The binder covers a largely helical surface of a HEAT repeat protein from Sphaerimonospora, where acidic side chains lie among hydrophobic ones and loops form the edges.

Target sequence, possibly a single domain: MAIQKGIGLVAELAEHAGEVNIRGSCIELLGDAGEAEEVIRRFSIRLASENDPSVRADLAAAMAAAAIRVEESAERTAELCADLLADESAAVRFRVARVLLRARPTGVDLEHAESVLDTAYSEVRRTGGFRDEYA

Starting nanobody (VHH), numbered sequentially rather than by an antibody scheme: QVQLVESGGGLVRPGGSLRLSCAASGSISIIFGAGWYRQAPGKQRELVARISSSNGTEYADSVKGRFTISRDNAKNAVYLQMNSLKPEDTAVYYCNALDLLTGLNLYWGQGTQVTVSS

Predicted structure:
């Protein structure tokens, strides 16, 4: 109960905090600890209209982390993660691949995730826009 | 009640073209992403093409340069333009779509047969 009240406050900050780092940290916390299907639903809505690559990467990484926690929906998780691995933004692809390779969930094509990670890293480095995403 | 319906399959000679369509019936939104898969007899289902929520695309190596995935969000539809068809492309083609907004569901179509033969 106290965790659920804290999750509500974290969701409010993830959406409205003025500082980008606070929003990103709150998004990450929701991915790890929020109610998984609600996190997926909320962040899919935000992702549909979000254009900032850094915020898209935060949202996508949180969605992947939350989806992994829902074991009974493994096919949905695999398709969701495959979709995020095909995102237009190299930052999104990199962050999601990293989540998958760390968690190593069953049902996800980890060889594909490795290939995507390498390609996305090279693409970001070539453009000179690589950012430290903190582990 | 929500269904994905594929159309456009058929018999075509090598070198020919087909355009597959996948439309959602009901109130599903293909806001997040969609894909085309195929399954030949005795083989596992394989990805052919994917289009993401950001319109990023991914293609199987065997179809790159010949197939193009696209979508029309206003019509809630996904398309696969297949050019320079080969006998190896013969399969049942399935579309899928993620609806993460209303029901958190992955939907699959029932499939459409594509046969490339002399």
């Amino acid at each position: 109960m106290a965790i659920q009240k804290g999750i509500g406050l974290v969701a409010e900050l993830a959406e409205h905090a003025g500082e980008v780092n606070i929003r990103g940290s709150c998004i990450e916390l929701l991915g790890d600890a929020g109610e998984a299907e609600e996190v997926i639903r909320r962040f899919s809505i935000r992702l549909a209209s979000e254009n900032d690559p850094s915020v898209r990467a935060d949202l996508a990484a949180a969605m992947a982390a939350a989806a992994i926690r829902v074991e009974e929906s493994a096919e949905r998780t695999a398709e969701l993660c495959a979709d995020l691995l095909a995102d237009e933004s190299a930052a999104v692809r990199f962050r999601v691949a990293r989540v998958l390779l760390r968690a190593r969930p069953t049902g996800v094509d980890l060889e594909h995730a490795e290939s995507v990670l390498d390609t996305a890293y090279s693409e970001v480095r070539r453009t000179g826009g690589f950012r430290d995403e903190y582990a | 009640q929500v269904q994905l319906v594929e159309s456009g399959g058929g018999l075509v000679r090598p070198g020919g073209s087909l355009r597959l369509s996948c439309a959602a019936s009901g109130s599903i939104s293909i806001i997040f992403g969609a894909g085309w898969y195929r399954q030949a007899p005795g083989k596992q289902r394989e990805l052919v093409a994917r289009i993401s929520s950001s319109n990023g695309t991914e293609y199987a190596d065997s179809v790159k340069g010949r197939f193009t995935i696209s979508r029309d969000n206003a019509k809630n539809a996904v398309y696969l333009q297949m050019n320079s068809l080969k006998p190896e492309d013969t399969a049942v083609y399935y579309c899928n779509a993620l609806d993460l907004l209303t029901g958190l569901n992955l939907y699959w179509g029932q499939g459409t047969q594509v046969t490339v033969s002399s």

All structures and binding effects described here are predicted, not measured. Each trial alters the reference, meaning the best design so far, and every replacement is in the binder.

Problem 1. How does G33→S, in CDR1, compare with the starting design?

Solution. It is predicted to be neutral and is not kept. Glycine only grazes target D83, whereas serine packs against it. Binder S53 gains a hydrogen bond to D83, but CDR3 loses some packing, so the changes may cancel.

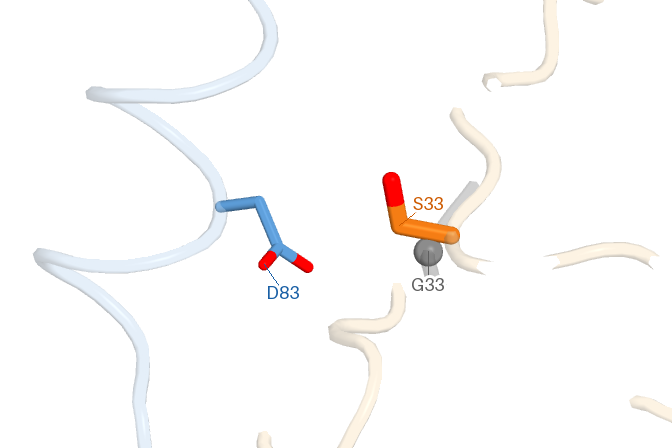
G33→S beside target D83, with the old side chain gray, the new one orange and target residues blue, as in all close-ups. These views use one predicted model apiece and draw its polar contacts as dashes; the text follows the consensus of the predictions, so the two can differ.

Problem 2. What follows from F32→Y/S54→K, in CDR1 and CDR2?

Solution. The pair ranks far lower and is dropped. In the reference, F32 rests on target S44, L47, M63, L80 and D83, while S54 hydrogen-bonds to target D87 and the E88 backbone. The variant cannot be placed reliably. Burying a hydroxyl or losing serine's bonds could each be costly, but the effects are not separated.

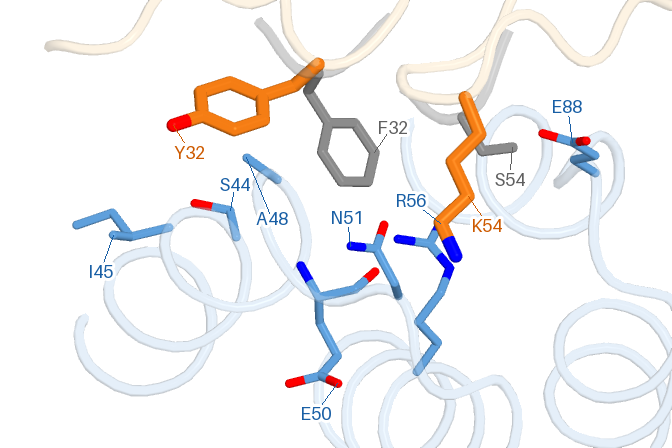
F32→Y/S54→K overlaid on the reference pose, near target S44, I45, R56 and E88.

Problem 3. What does R50→M do in CDR2?

Solution. It brings a large predicted loss, and arginine stays. R50 forms a salt bridge with target E79 and packs against A82. With uncharged methionine, no dependable binding arrangement emerges, suggesting that the charge pair is an anchor.

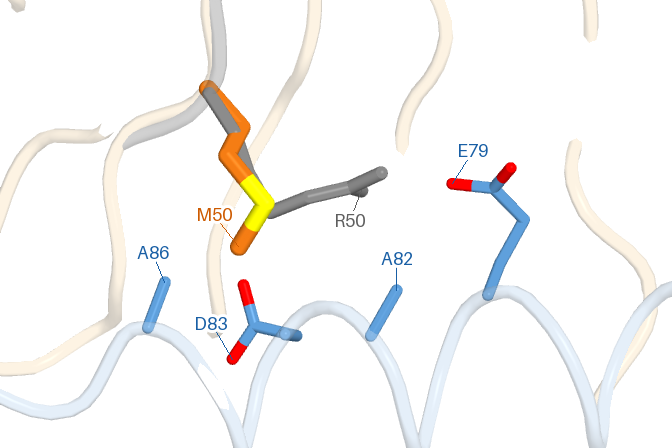
R50→M overlaid on the reference pose, with target E79, A82, D83 and A86.

Problem 4. How does L106→R fare in CDR3?

Solution. It is predicted to be strongly deleterious and is discarded. Leucine lies against target E75 and E79. Arginine might seem suited to these acids, yet the variant's position is uncertain. Leucine probably supplies nonpolar packing along their side chains.

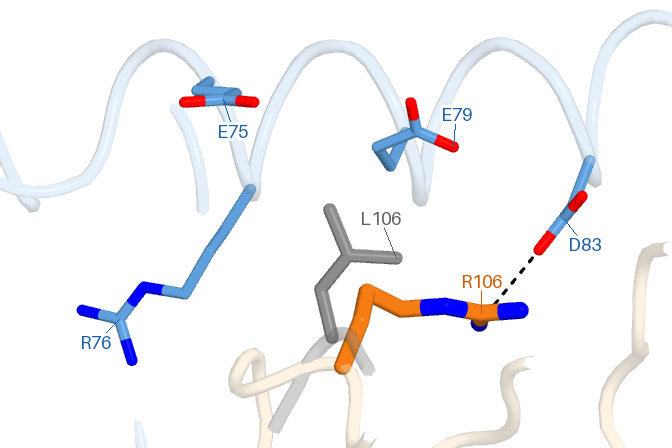
L106→R among target E75, R76, E79 and D83.

Problem 5. And L106→D?

Solution. This too ranks far lower, so leucine remains. Again no reliable complex is found. Aspartate could repel target E75 and E79, but since both charges fare poorly, lost hydrophobic packing is the simpler inference.

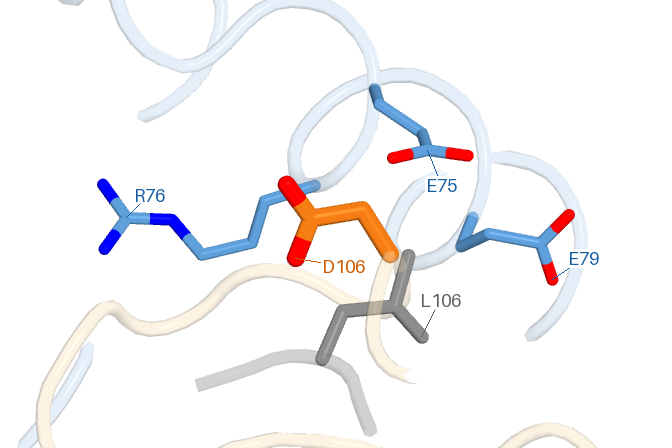
L106→D overlaid on the reference pose, beside target E75, R76 and E79.

Problem 6. What is the effect of I51→N/L104→F, in CDR2 and CDR3?

Solution. The pair is predicted to improve binding and becomes the reference. Residue 51 hardly reaches target D83 in either form. L104 packs on target E37 and R41; phenylalanine leaves R41 but reaches I40, A67, V70, R76 and L80, keeping the E37 contact and the backbone hydrogen bond to R76. Binder E58 loses its bond to target H112. The ring plausibly fills a hydrophobic hollow, though neither replacement is tested alone.

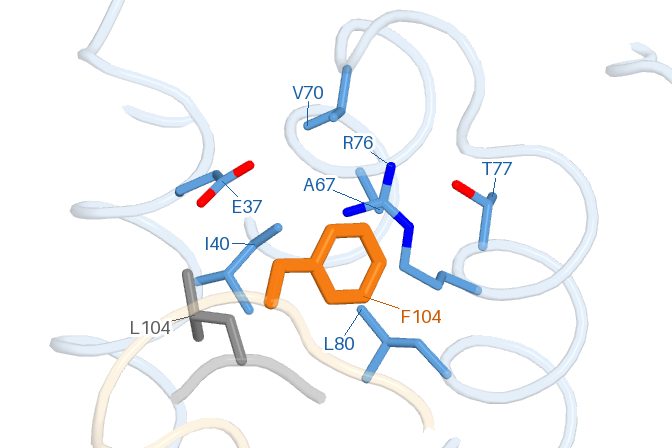
L104→F with target E37, I40, A67, V70, R76 and L80.

Problem 7. Where does S53→H, in CDR2, rank?

Solution. It ranks higher and is carried forward. Serine scarcely meets target D83. Histidine packs on target L47 and hydrogen-bonds to D83 and D87, with a backbone bond to D83 as well. Its polar ring seems well suited to a spot where acids adjoin a leucine.

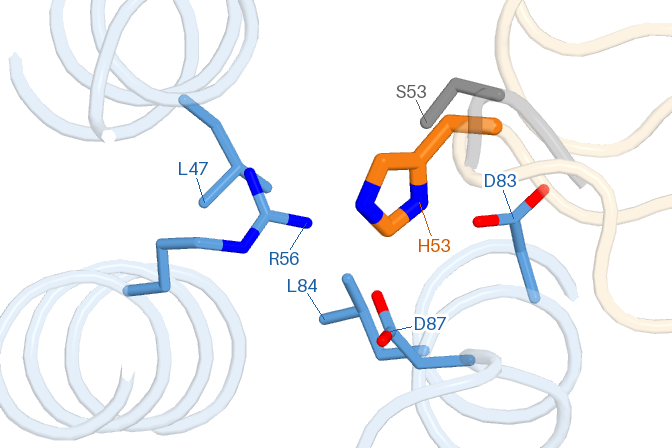
S53→H near target L47, D83, L84 and D87.

Problem 8. What happens with G33→A/F104→Y?

Solution. The pair is far inferior by the score and is set aside. The binder docks differently. G33's backbone bond to target D83 gives way to alanine packing on target Y121, while Y104 leaves the hollow for target R98, L101 and L117. Either replacement, or their combination, could cause the move.

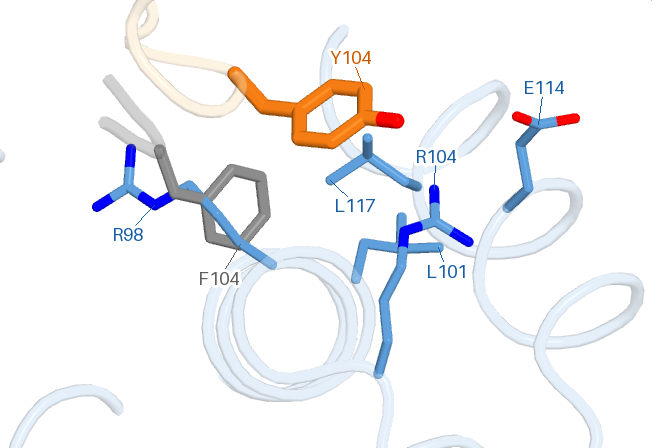
F104→Y in superimposed binders, with target R98, L101 and L117.

Problem 9. How does E58→R/L100→Y, spanning CDR2 and CDR3, compare?

Solution. It is predicted to impair binding, and the reference stands. E58 has only marginal contacts, whereas R58 forms a salt bridge with target D83, as binder R50 now does. Y100 adds target R41 and L80 to leucine's partners, I40 and S44. However, binder F32 loses target L47 and M63, and G33 loses its bond to D83. Disturbing CDR1 may outweigh the additions, though neither replacement can be singled out.

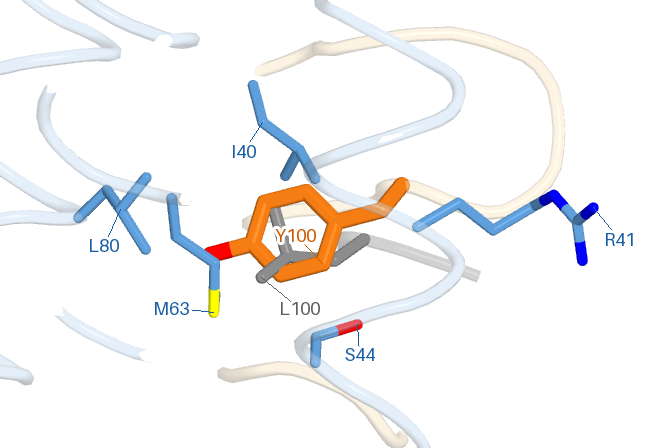
L100→Y among target I40, R41, S44, M63 and L80.

Problem 10. What does G33→Y do?

Solution. It is predicted to be strongly deleterious, so glycine stays. Tyrosine packs on target D83 in place of glycine's backbone bond. Binder F32 loses target L47 and M63, and binder S52 loses D83. Since serine is tolerated in trial 1, there appears to be room here only for a small residue.

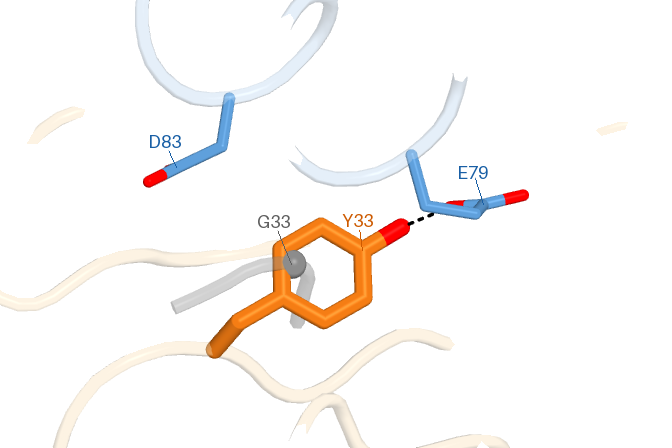
G33→Y beside target E79 and D83.

Problem 11. How does L100→Q fare?

Solution. It ranks far lower and is not adopted. Leucine packs on target I40 and S44, whereas glutamine makes no lasting contact and the binder sits differently. A polar amide is probably a poor substitute for nonpolar packing here.

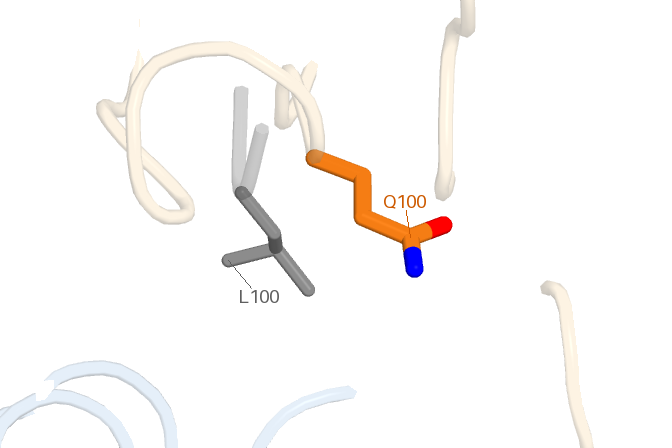
L100→Q in superimposed binders, with no target residue near enough to draw.

Problem 12. What follows from G56→I, in CDR2?

Solution. It is a predicted gain and joins the reference. Glycine just brushes the target loop, while isoleucine packs along A86, D87 and E88. Binder F32 gains target L80 and L84, and S54 trades its bond to target D87 for one to the A86 backbone. Binder G33 and S52 lose contacts with target D83, but the added packing apparently more than compensates.

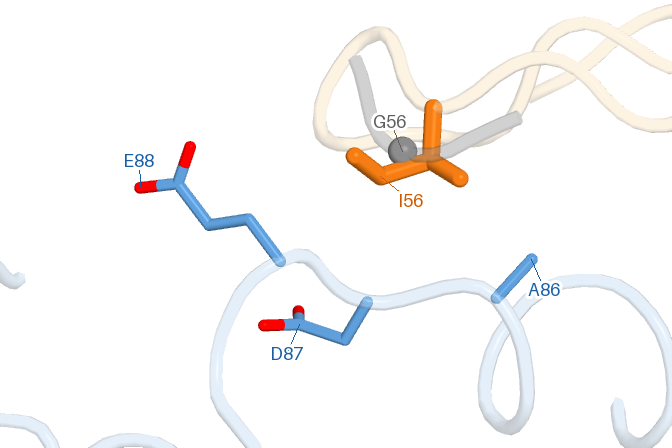
G56→I beside target A86, D87 and E88.

Problem 13. What is the effect of S54→F/N96→D, in CDR2 and CDR3?

Solution. The pair brings a large predicted loss and is dropped, with no trustworthy placement for the variant. In the reference, S54 hydrogen-bonds to the backbone of target A86 and E88, and N96 to target E79. Phenylalanine lacks serine's hydroxyl, and aspartate would set a negative charge beside E79; either could be responsible.

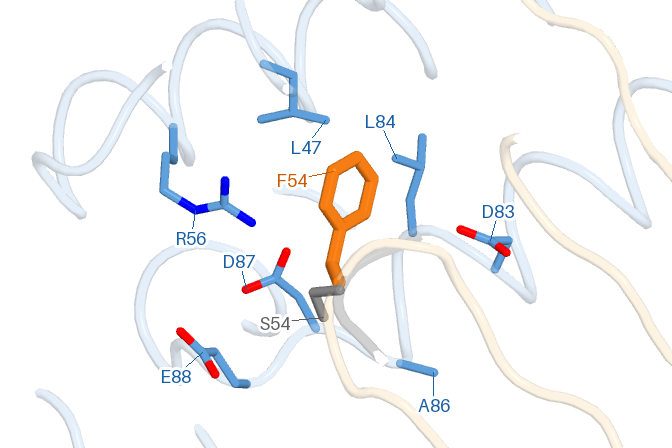
S54→F overlaid on the reference pose, near target D83, A86, D87 and E88.

Problem 14. What does T102→N do in CDR3?

Solution. It is predicted to be neutral, and threonine is retained. Neither residue touches the target consistently, which likely explains the indifference.

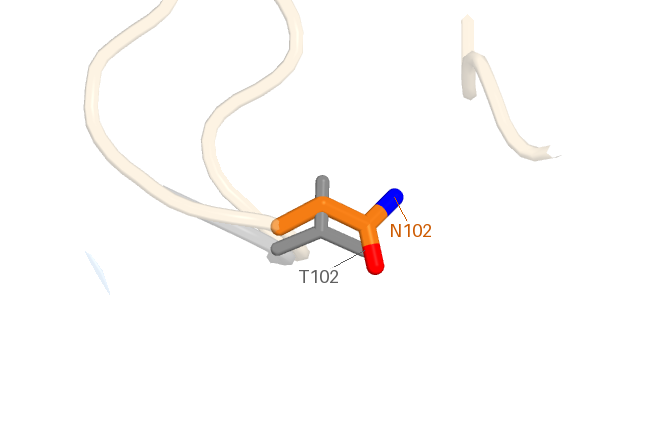
T102→N, with no target residue near enough to draw.

Problem 15. How does F104→Y fare alone?

Solution. It is inferior by the score, so phenylalanine stays. Tyrosine keeps most of the ring's packing and adds hydrogen bonds to target T77 and the backbone of R76 and T77. It loses target A67, however, and binder L98 loses target E79. The new bonds may not repay the cost of burying a hydroxyl. The loss is smaller than in trial 8, hinting that G33→A contributes there, although the references differ.

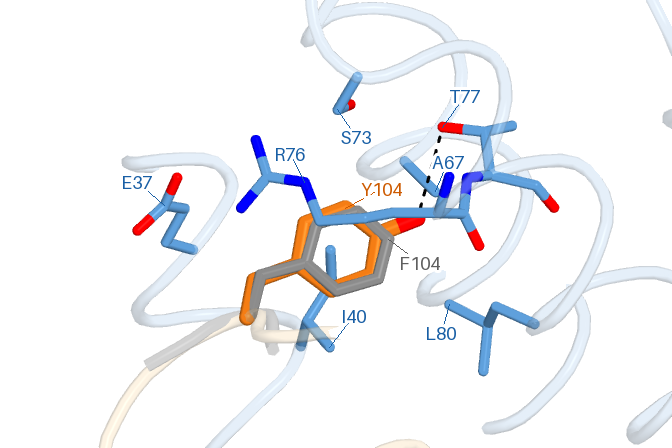
F104→Y among target I40, A67, R76, T77 and L80.

The best design overall carries I51→N/S53→H/G56→I/L104→F. It ranks far higher than the start, and its interface is predicted with confidence.

Final sequence: QVQLVESGGGLVRPGGSLRLSCAASGSISIIFGAGWYRQAPGKQRELVARNSHSNITEYADSVKGRFTISRDNAKNAVYLQMNSLKPEDTAVYYCNALDLLTGFNLYWGQGTQVTVSS

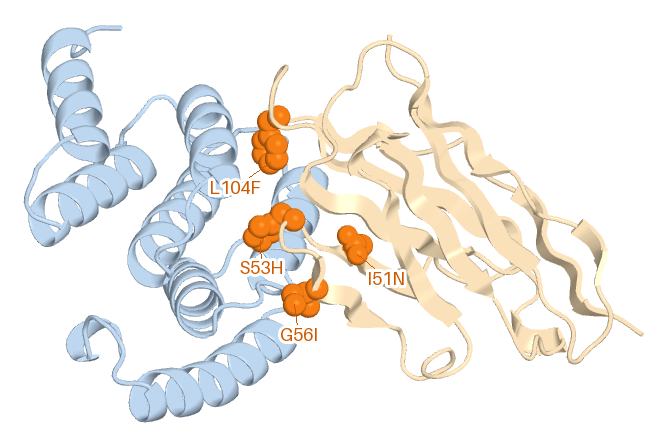
The final complex, with the target pale blue, the binder pale orange and side chains that differ from the start as orange spheres.

For this target, the predictions favor a hydrophobic center supported by polar bonds to acidic residues. Binder F32 covers target L47, M63, L80 and L84, while F104 sits against I40, A67, V70 and L80. Leucines suit binder position 100, on target I40 and S44, and position 106, along E75, R76 and E79. Target E79 takes a salt bridge from binder R50 and hydrogen bonds from Y37 and N96. In CDR2, histidine at 53 engages target D83 and D87, serine at 54 bonds to the loop backbone, and isoleucine at 56 packs along that loop.

The predictions argue against bulk at binder position 33, removing the charge at 50, glutamine at 100, tyrosine at 104 and either charge at 106. Replacements at 32, 54 and 96 rank lower only in pairs, so their individual roles are less certain.